Side-chain swaps in a minibinder against bacterial UMP kinase

Target, bacterial UMP kinase: MVLKATKVDGVFTADPAKDPTATMYEQLTYSEVLEKELKVMDLAAFTLARDHKLPIRVFNMNKPGALRRVVMGEKEGTFNHGIIPVMDK

Starting binder, 69 residues: SPIYDEVDGYSFFVGTDMEKALELGVDVYIFVEGLSEAEQRRFARELRPAAREKPRAERRAKRESLYNN

The predicted pose of the binder on its target:
């Protein structure tokens, strides 16, 4: 399991500091991150985690309790994986 | 410098060298790109109690597996 510490709550549709309509993704596939050119982490590290099928959780390092919640597997930040979300079920 | 540690059979790596973390085969990789050493040490300090809490039953099961059967 890979945890990416950041200074925002997760991966957003746009920069939330510049776009008040930006919303946080709860889940993303690796392909979606690459297709949308989202800045999750260093590309080489992201690619390596993807190739080893390691899920990546992006969380806010400054949000109280966020580290604990991602370690516990609770809903926090953005979850990146290779599994296609089941949107129509 | 990177931080390697273990809490009741759960291993973790805090750093930027993903290849090294994969080579070590740790359970939790904290990727801290762009963070100061002070910030990295803060995560290591917070990670231990969080890792200790995560799996009271799971930590026991992991430890028993390491002792094998």
């Amino acid at each position: 399991m890979v945890l990416k510490a950041t200074k925002v709550d997760g991966v957003f549709t746009a920069d939330p500091a510049k776009d008040p309509t930006a919303t946080m993704y709860e889940q993303l596939t690796y392909s979606e991150v690459l297709e949308k050119e989202l800045k999750v982490m260093d590309l080489a590290a992201f690619t390596l985690a993807r190739d080893h099928k390691l899920p990546i959780r992006v969380f806010n390092m400054n949000k109280p309790g966020a580290l604990r919640r991602v370690v516990m597997g609770e809903k926090e930040g953005t979850f990146n994986h290779g599994i296609i979300p089941v949107m129509d079920k | 410098s990177p931080i390697y540690d273990e809490v009741d059979g759960y291993s973790f790596f805090v750093g930027t060298d993903m290849e090294k973390a994969l080579e070590l085969g740790v359970d939790v990789y904290i990727f801290v790109e762009g963070l100061s050493e002070a910030e990295q040490r803060r995560f290591a300090r917070e990670l231990r109690p969080a890792a200790r809490e995560k799996p009271r039953a799971e930590r026991r099961a992991k430890r028993e597996s390491l002792y094998n059967n």

The binder's third strand pairs with the target strand running from M1 to A5. Its first helix lies against target A45, L48 and H52, and its second covers a largely hydrophobic surface that includes target F59, M61, L67 and V71. All structures and effects here come from computation, with nothing measured experimentally. Each mutant is made from, and compared with, the best design so far, called the parent.

1. What does F31→Y/E46→D do? Binder F31, on the pairing strand, makes backbone hydrogen bonds with target L3 and A5 and contacts K4, M41, D42 and A45. Binder E46, in the second helix, grazes target L67. Prediction: The mutant scores level with the parent, which stays. Y31 keeps all but the target D42 contact, and D46 remains peripheral.

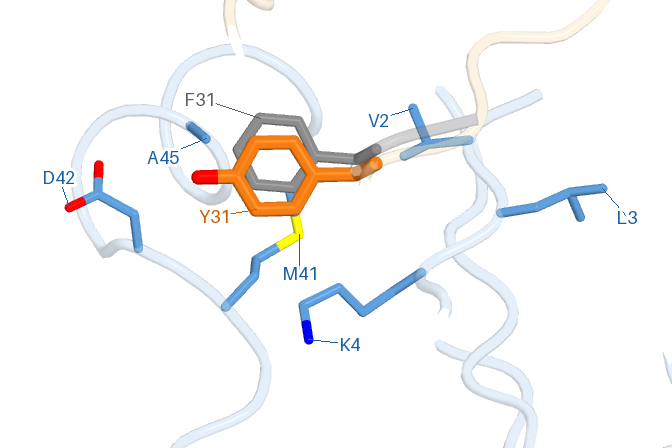
F31→Y near target K4, M41 and D42, with the old side chain gray, the new one orange and target residues blue. In every panel, a dashed line is a polar contact in that particular model; the text follows the consensus of the predictions, so the two can differ.

2. How does F31→Y fare alone, replacing the ring that rests against target K4 and M41? Prediction: The swap is computed to be neutral and is not kept. Y31 again preserves the strand pairing and loses touch with target D42, so the added hydroxyl seems to offer little.

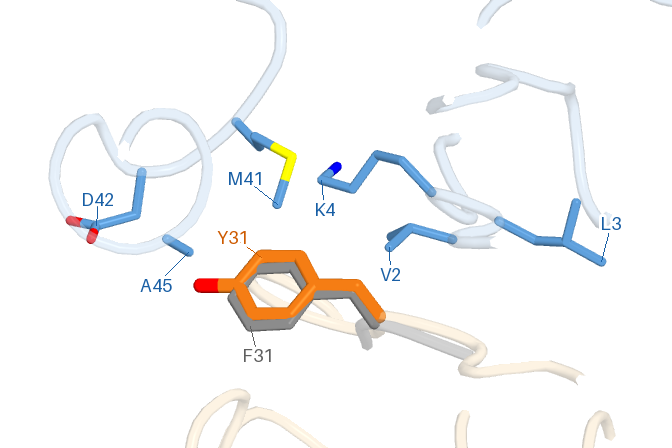
F31→Y beside target K4, M41, D42 and A45.

3. What follows from L22→S/A51→I? Binder L22, in the first helix, leans on target L48 and H52, while A51, in the second, only brushes target V71. Prediction: The pair is expected to be harmless, and the parent stays. S22 hardly reaches target H52, I51 remains marginal, and binder E19 leaves target L48. A new salt bridge from binder E39 to target K7 may offset the losses.

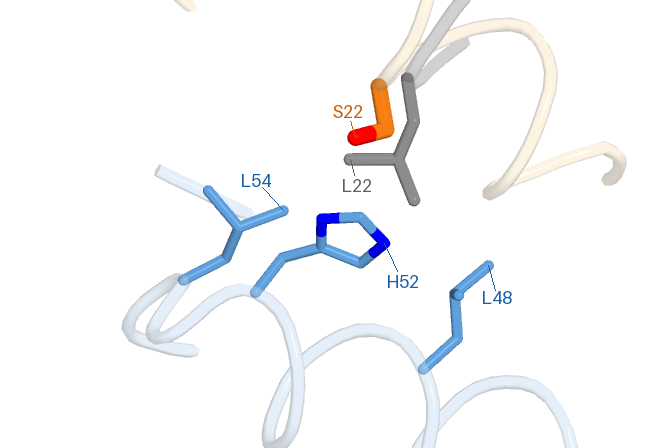
L22→S with target L48, H52 and L54.

4. Does A51→I/E53→Y change the picture? In the binder's second helix, A51 skims target V71, and E53 forms a salt bridge with target R68 and touches M72. Prediction: The mutant scores about the same and is set aside. I51 stays peripheral, and Y53 retains only target M72. The bridge may be dispensable, or balanced by new links from binder E39 and R42 to target K7 and N62.

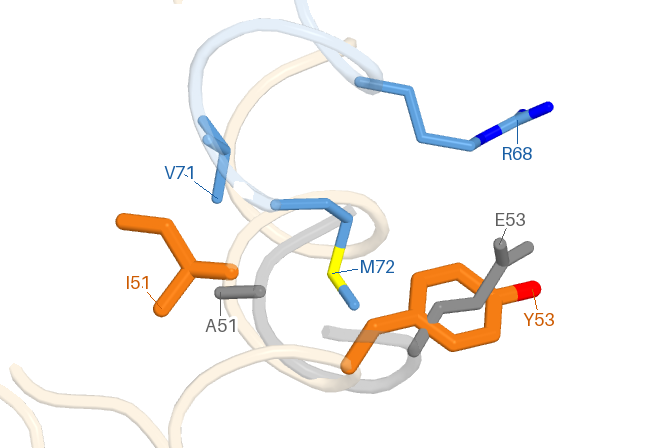
A51→I/E53→Y facing target R68, V71 and M72.

5. What happens with F31→D, which puts a short acid where the ring meets target K4, M41, D42 and A45? Prediction: The mutant is modelled to bind better and becomes the parent. D31 keeps the backbone bonds and the contacts with target K4 and M41, and adds a salt bridge to K4. Binder E33, L35 and E39 gain contacts with target K4, A5 and K7, respectively. A negative charge probably suits the neighboring lysine better than an aromatic ring does.

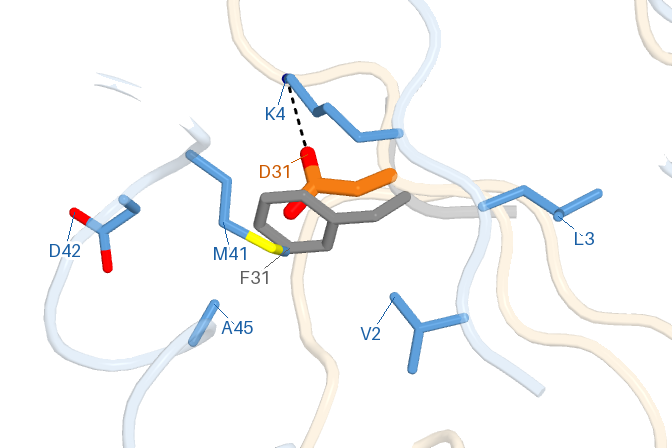
F31→D among target K4, M41, D42 and A45.

6. How does M18→F/A50→V compare? Binder M18, in the first helix, nestles against target V2, A45, L48 and A49, and A50, in the second, meets target R68. Prediction: The swaps are computed to be neutral, leaving the parent in place. F18 additionally reaches target L54, and V50 reaches target V71. Binder V28 gains target M1 as binder Y29 loses target V2. The extra hydrophobic contact apparently adds little overall.

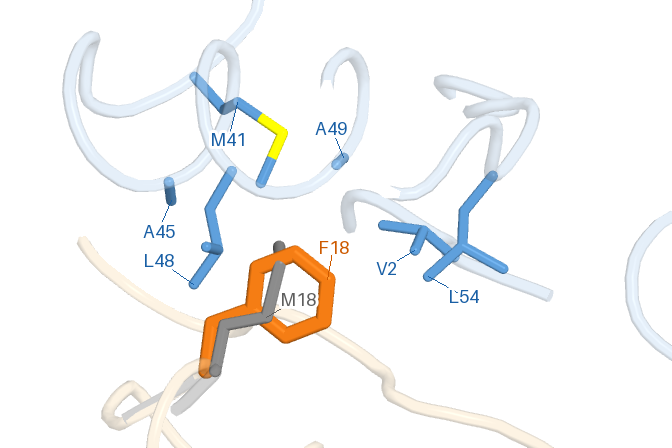
M18→F with target V2, A45, L48, A49 and L54.

7. What is the effect of F43→L/P55→A, both in the binder's second helix? F43 sits against target A5, F59, M61 and L67, whereas P55 has no lasting target contact. Prediction: The mutant scores above the parent, and both swaps carry forward. L43 keeps its partners except target L67. Binder V28 picks up target M1, and binder Y29 leaves target V2. Leucine may fit more easily, or removing proline may steady the helix, but neither swap is tested alone.

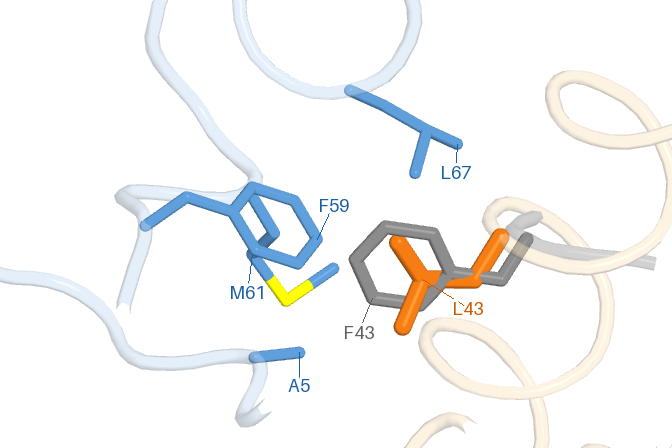
F43→L against target A5, F59, M61 and L67.

8. Where does Y29→N/A50→M land? Binder Y29, on the strand, pairs through its backbone with target M1 and L3, and binder A50 now touches target R68 and V71. Prediction: It scores alongside the parent and is not retained. N29 preserves the pairing, which needs no ring. M50 spreads onto target L67 and M72, a gain perhaps cancelled as binder M18 and L47 lose target A49 and L67.

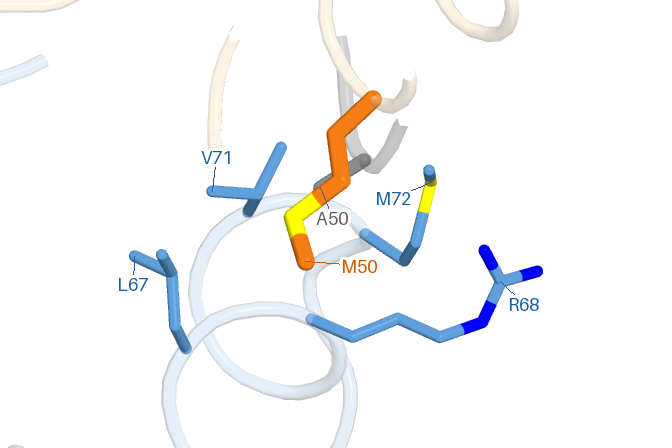
A50→M beside target L67, R68, V71 and M72.

9. What comes of M18→F/L22→P in the binder's first helix? M18 contacts target A45, L48 and A49, and L22 contacts target L48 and H52. Prediction: The pair is computed to be unfavorable and is dropped. F18 adds target V2, but P22 loses target L48, and binder V28 and L35 part from target M1 and A5. Since F18 and S22 are each tolerated in earlier pairs, distortion of the helix by proline is a plausible cause.

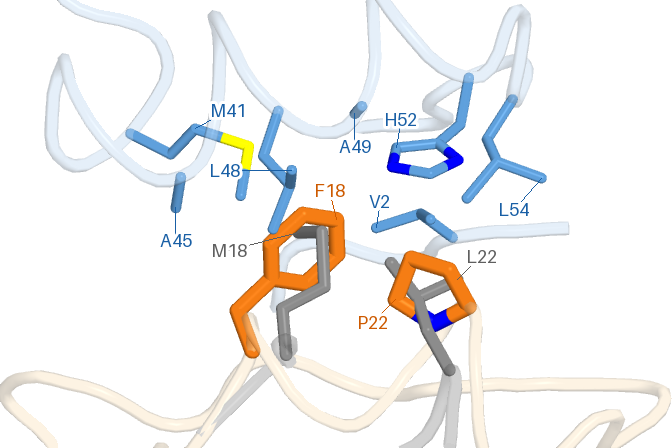
M18→F/L22→P near target V2, A45, L48 and H52.

10. How about M18→W/E53→M? Binder M18 lies on target A45, L48 and A49, while binder E53 bridges to target R68 and touches M72. Prediction: The mutant is expected to bind worse, so the parent stays. W18 extends to target V2 and M41, and M53 touches target R68 without a salt bridge. Binder Y29 gains target V2, and binder L35 loses target A5. Tryptophan's bulk or methionine at 53 could be responsible, though mutant 4 tolerates losing the same bridge.

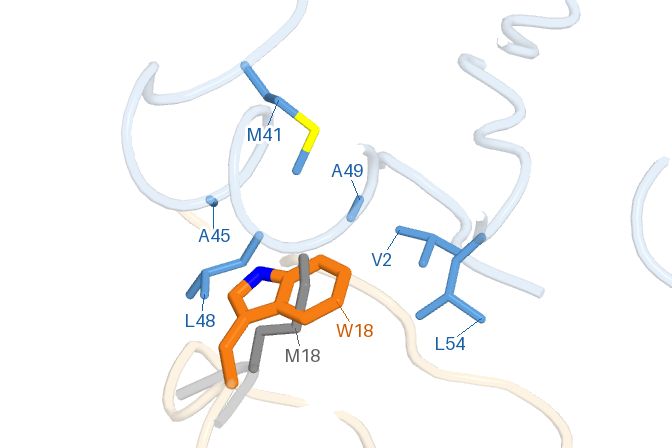
M18→W among target V2, M41, A45, L48 and A49.

11. What does E39→G do to the binder's second helix, where E39 forms a salt bridge with target K7 and rests on M61? Prediction: The swap is modelled as harmless, though it is not adopted. G39 has no bridge and scarcely reaches target M61, suggesting that the glutamate's contacts bring little net benefit.

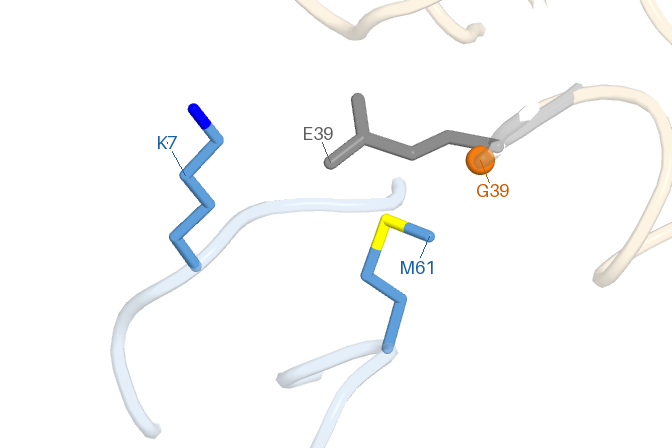
E39→G with target K7 and M61.

12. How does V28→I/A51→I rank? Binder V28, on the strand, touches target M1 and L3, and binder A51 lies at the fringe of target V71. Prediction: The pair is computed to be favorable and gives the new parent. I28 keeps only target M1, and I51 is still marginal, so the contacts do not explain the gain. A51→I appears in two neutral pairs, which hints at I28 without isolating it.

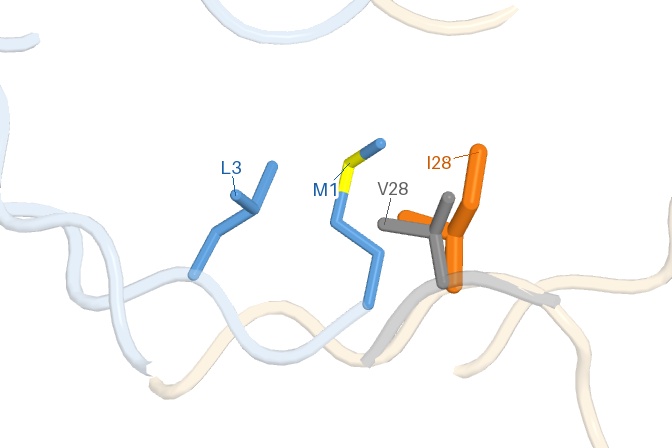
V28→I next to target M1 and L3.

13. What results from Y29→R/A57→Q? Binder Y29 makes backbone bonds with target M1 and L3, and A57, in the binder's second helix, just grazes target M72. Prediction: The mutant scores below the parent and is discarded. R29 keeps the pairing and adds target V2, Q57 settles against target M72, and binder M18 loses target A49. These small shifts leave the cause unclear.

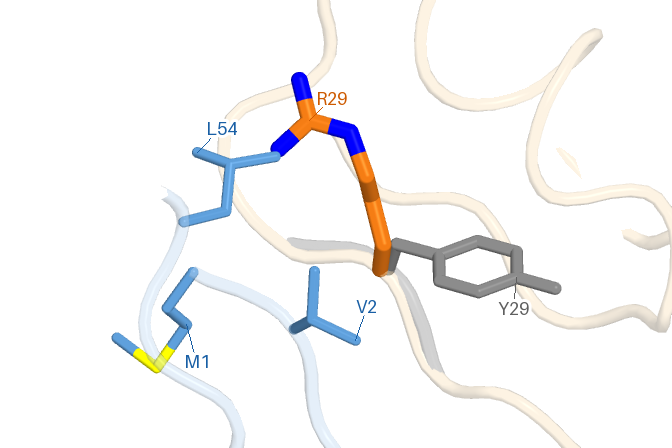
Y29→R near target M1, V2 and L54.

14. Does D31→E/R42→K matter? Binder D31 holds the salt bridge to target K4. Binder R42, in the second helix, lies against target M61 and hydrogen bonds to its backbone and to N62. Prediction: The mutant scores on a par with the parent, which remains. E31 keeps the strand pairing and touches target K4 and M41 without the bridge, while K42 retains only the backbone bond. An acid near target K4 may matter more than one exact bridge.

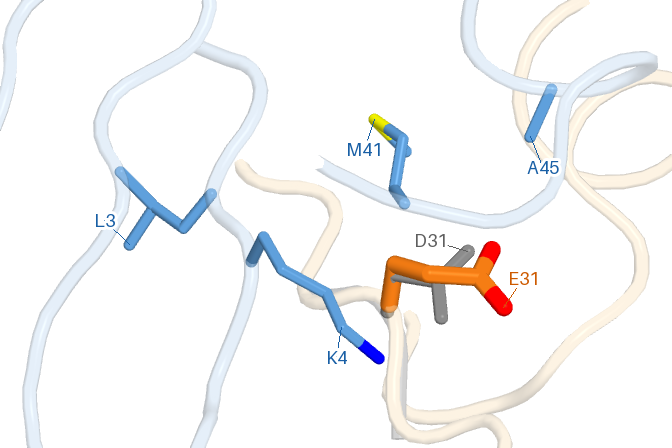
D31→E beside target L3, K4, M41 and A45.

15. What about M18→L/I51→L? Binder M18 covers target A45, L48 and A49, and binder I51 has only glancing contact with target V71. Prediction: The swaps are expected to be harmless, and the parent is unchanged. L18 gives up target A45, L51 stays peripheral, and binder Y29 regains target V2. Another medium-sized hydrophobic residue seems adequate for this nonpolar patch.

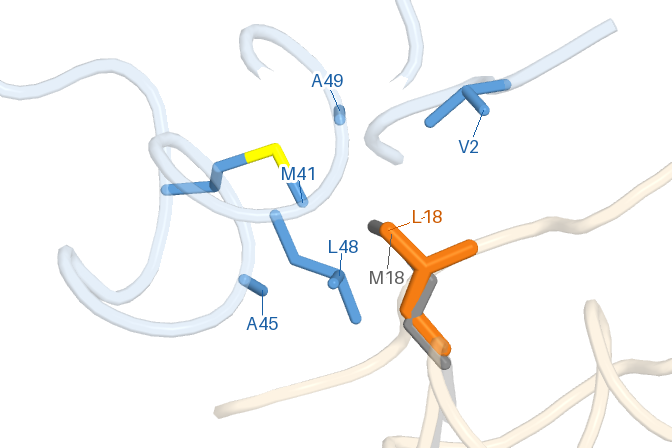
M18→L with target A45, L48 and A49.

16. How does D31→L/E53→M turn out? Binder D31 and E53 form salt bridges with target K4 and R68, and also touch target M41 and M72, respectively. Prediction: The mutant is modelled to bind far worse and is rejected. Both bridges vanish. L31 keeps the backbone bonds but trades target K4 for V2, and binder L35 loses target K7. New hydrophobic contacts from binder I28 and Y29 do not compensate. Losing the acid at 31 probably matters, given mutant 5, although E53→M may share the blame.

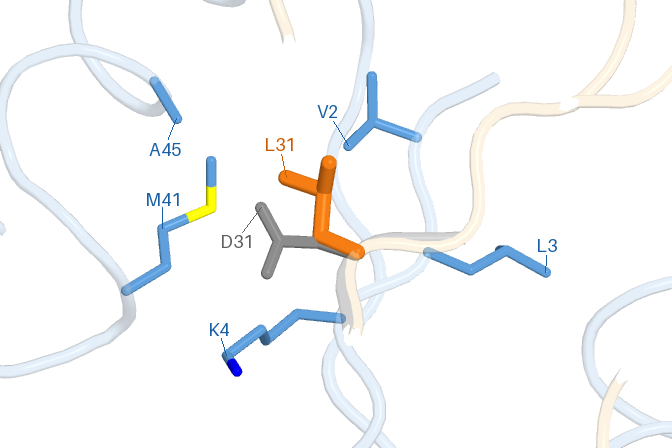
D31→L among target V2, K4 and M41.

The best design overall is mutant 12, which carries V28→I/F31→D/F43→L/A51→I/P55→A. It is predicted to bind far better than the starting binder, and its interface is modelled with confidence.

Final binder: SPIYDEVDGYSFFVGTDMEKALELGVDIYIDVEGLSEAEQRRLARELRPAIREKARAERRAKRESLYNN

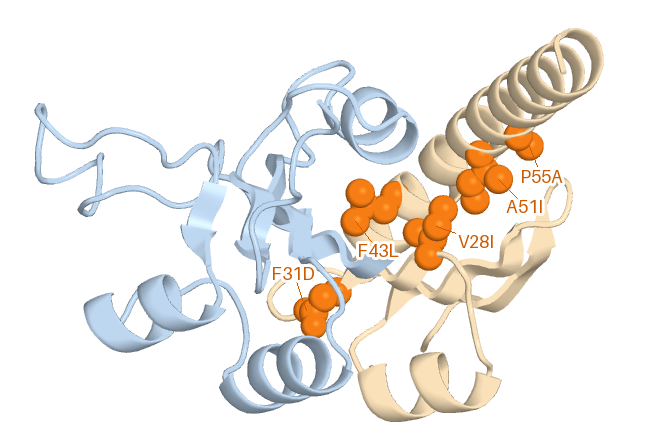
The whole final complex, with the target pale blue, the binder pale orange and side chains that differ from the start as orange spheres.

The predictions favor a binder whose backbone at positions 27, 29 and 31 pairs with target M1, L3 and A5. The clearest side-chain preference is for an acid at 31, beside target K4. Hydrophobic residues surround this pairing: isoleucines at 28 and 30 on target M1 and L3, methionine, leucine or phenylalanine at 18 near target L48, and leucine at 43 against target F59 and M61. Binder I28 and L43 are favored in combination with I51 and A55, respectively. Positions 50, 53 and 54 cover target R68, V71 and M72, with room for larger hydrophobic residues at 50, while the salt bridge from binder E39 appears optional.

The predictions argue against a hydrophobic residue at binder position 31. On the less certain evidence of paired swaps, they also discourage proline at 22, tryptophan at 18, methionine at 53, and arginine at 29 together with glutamine at 57.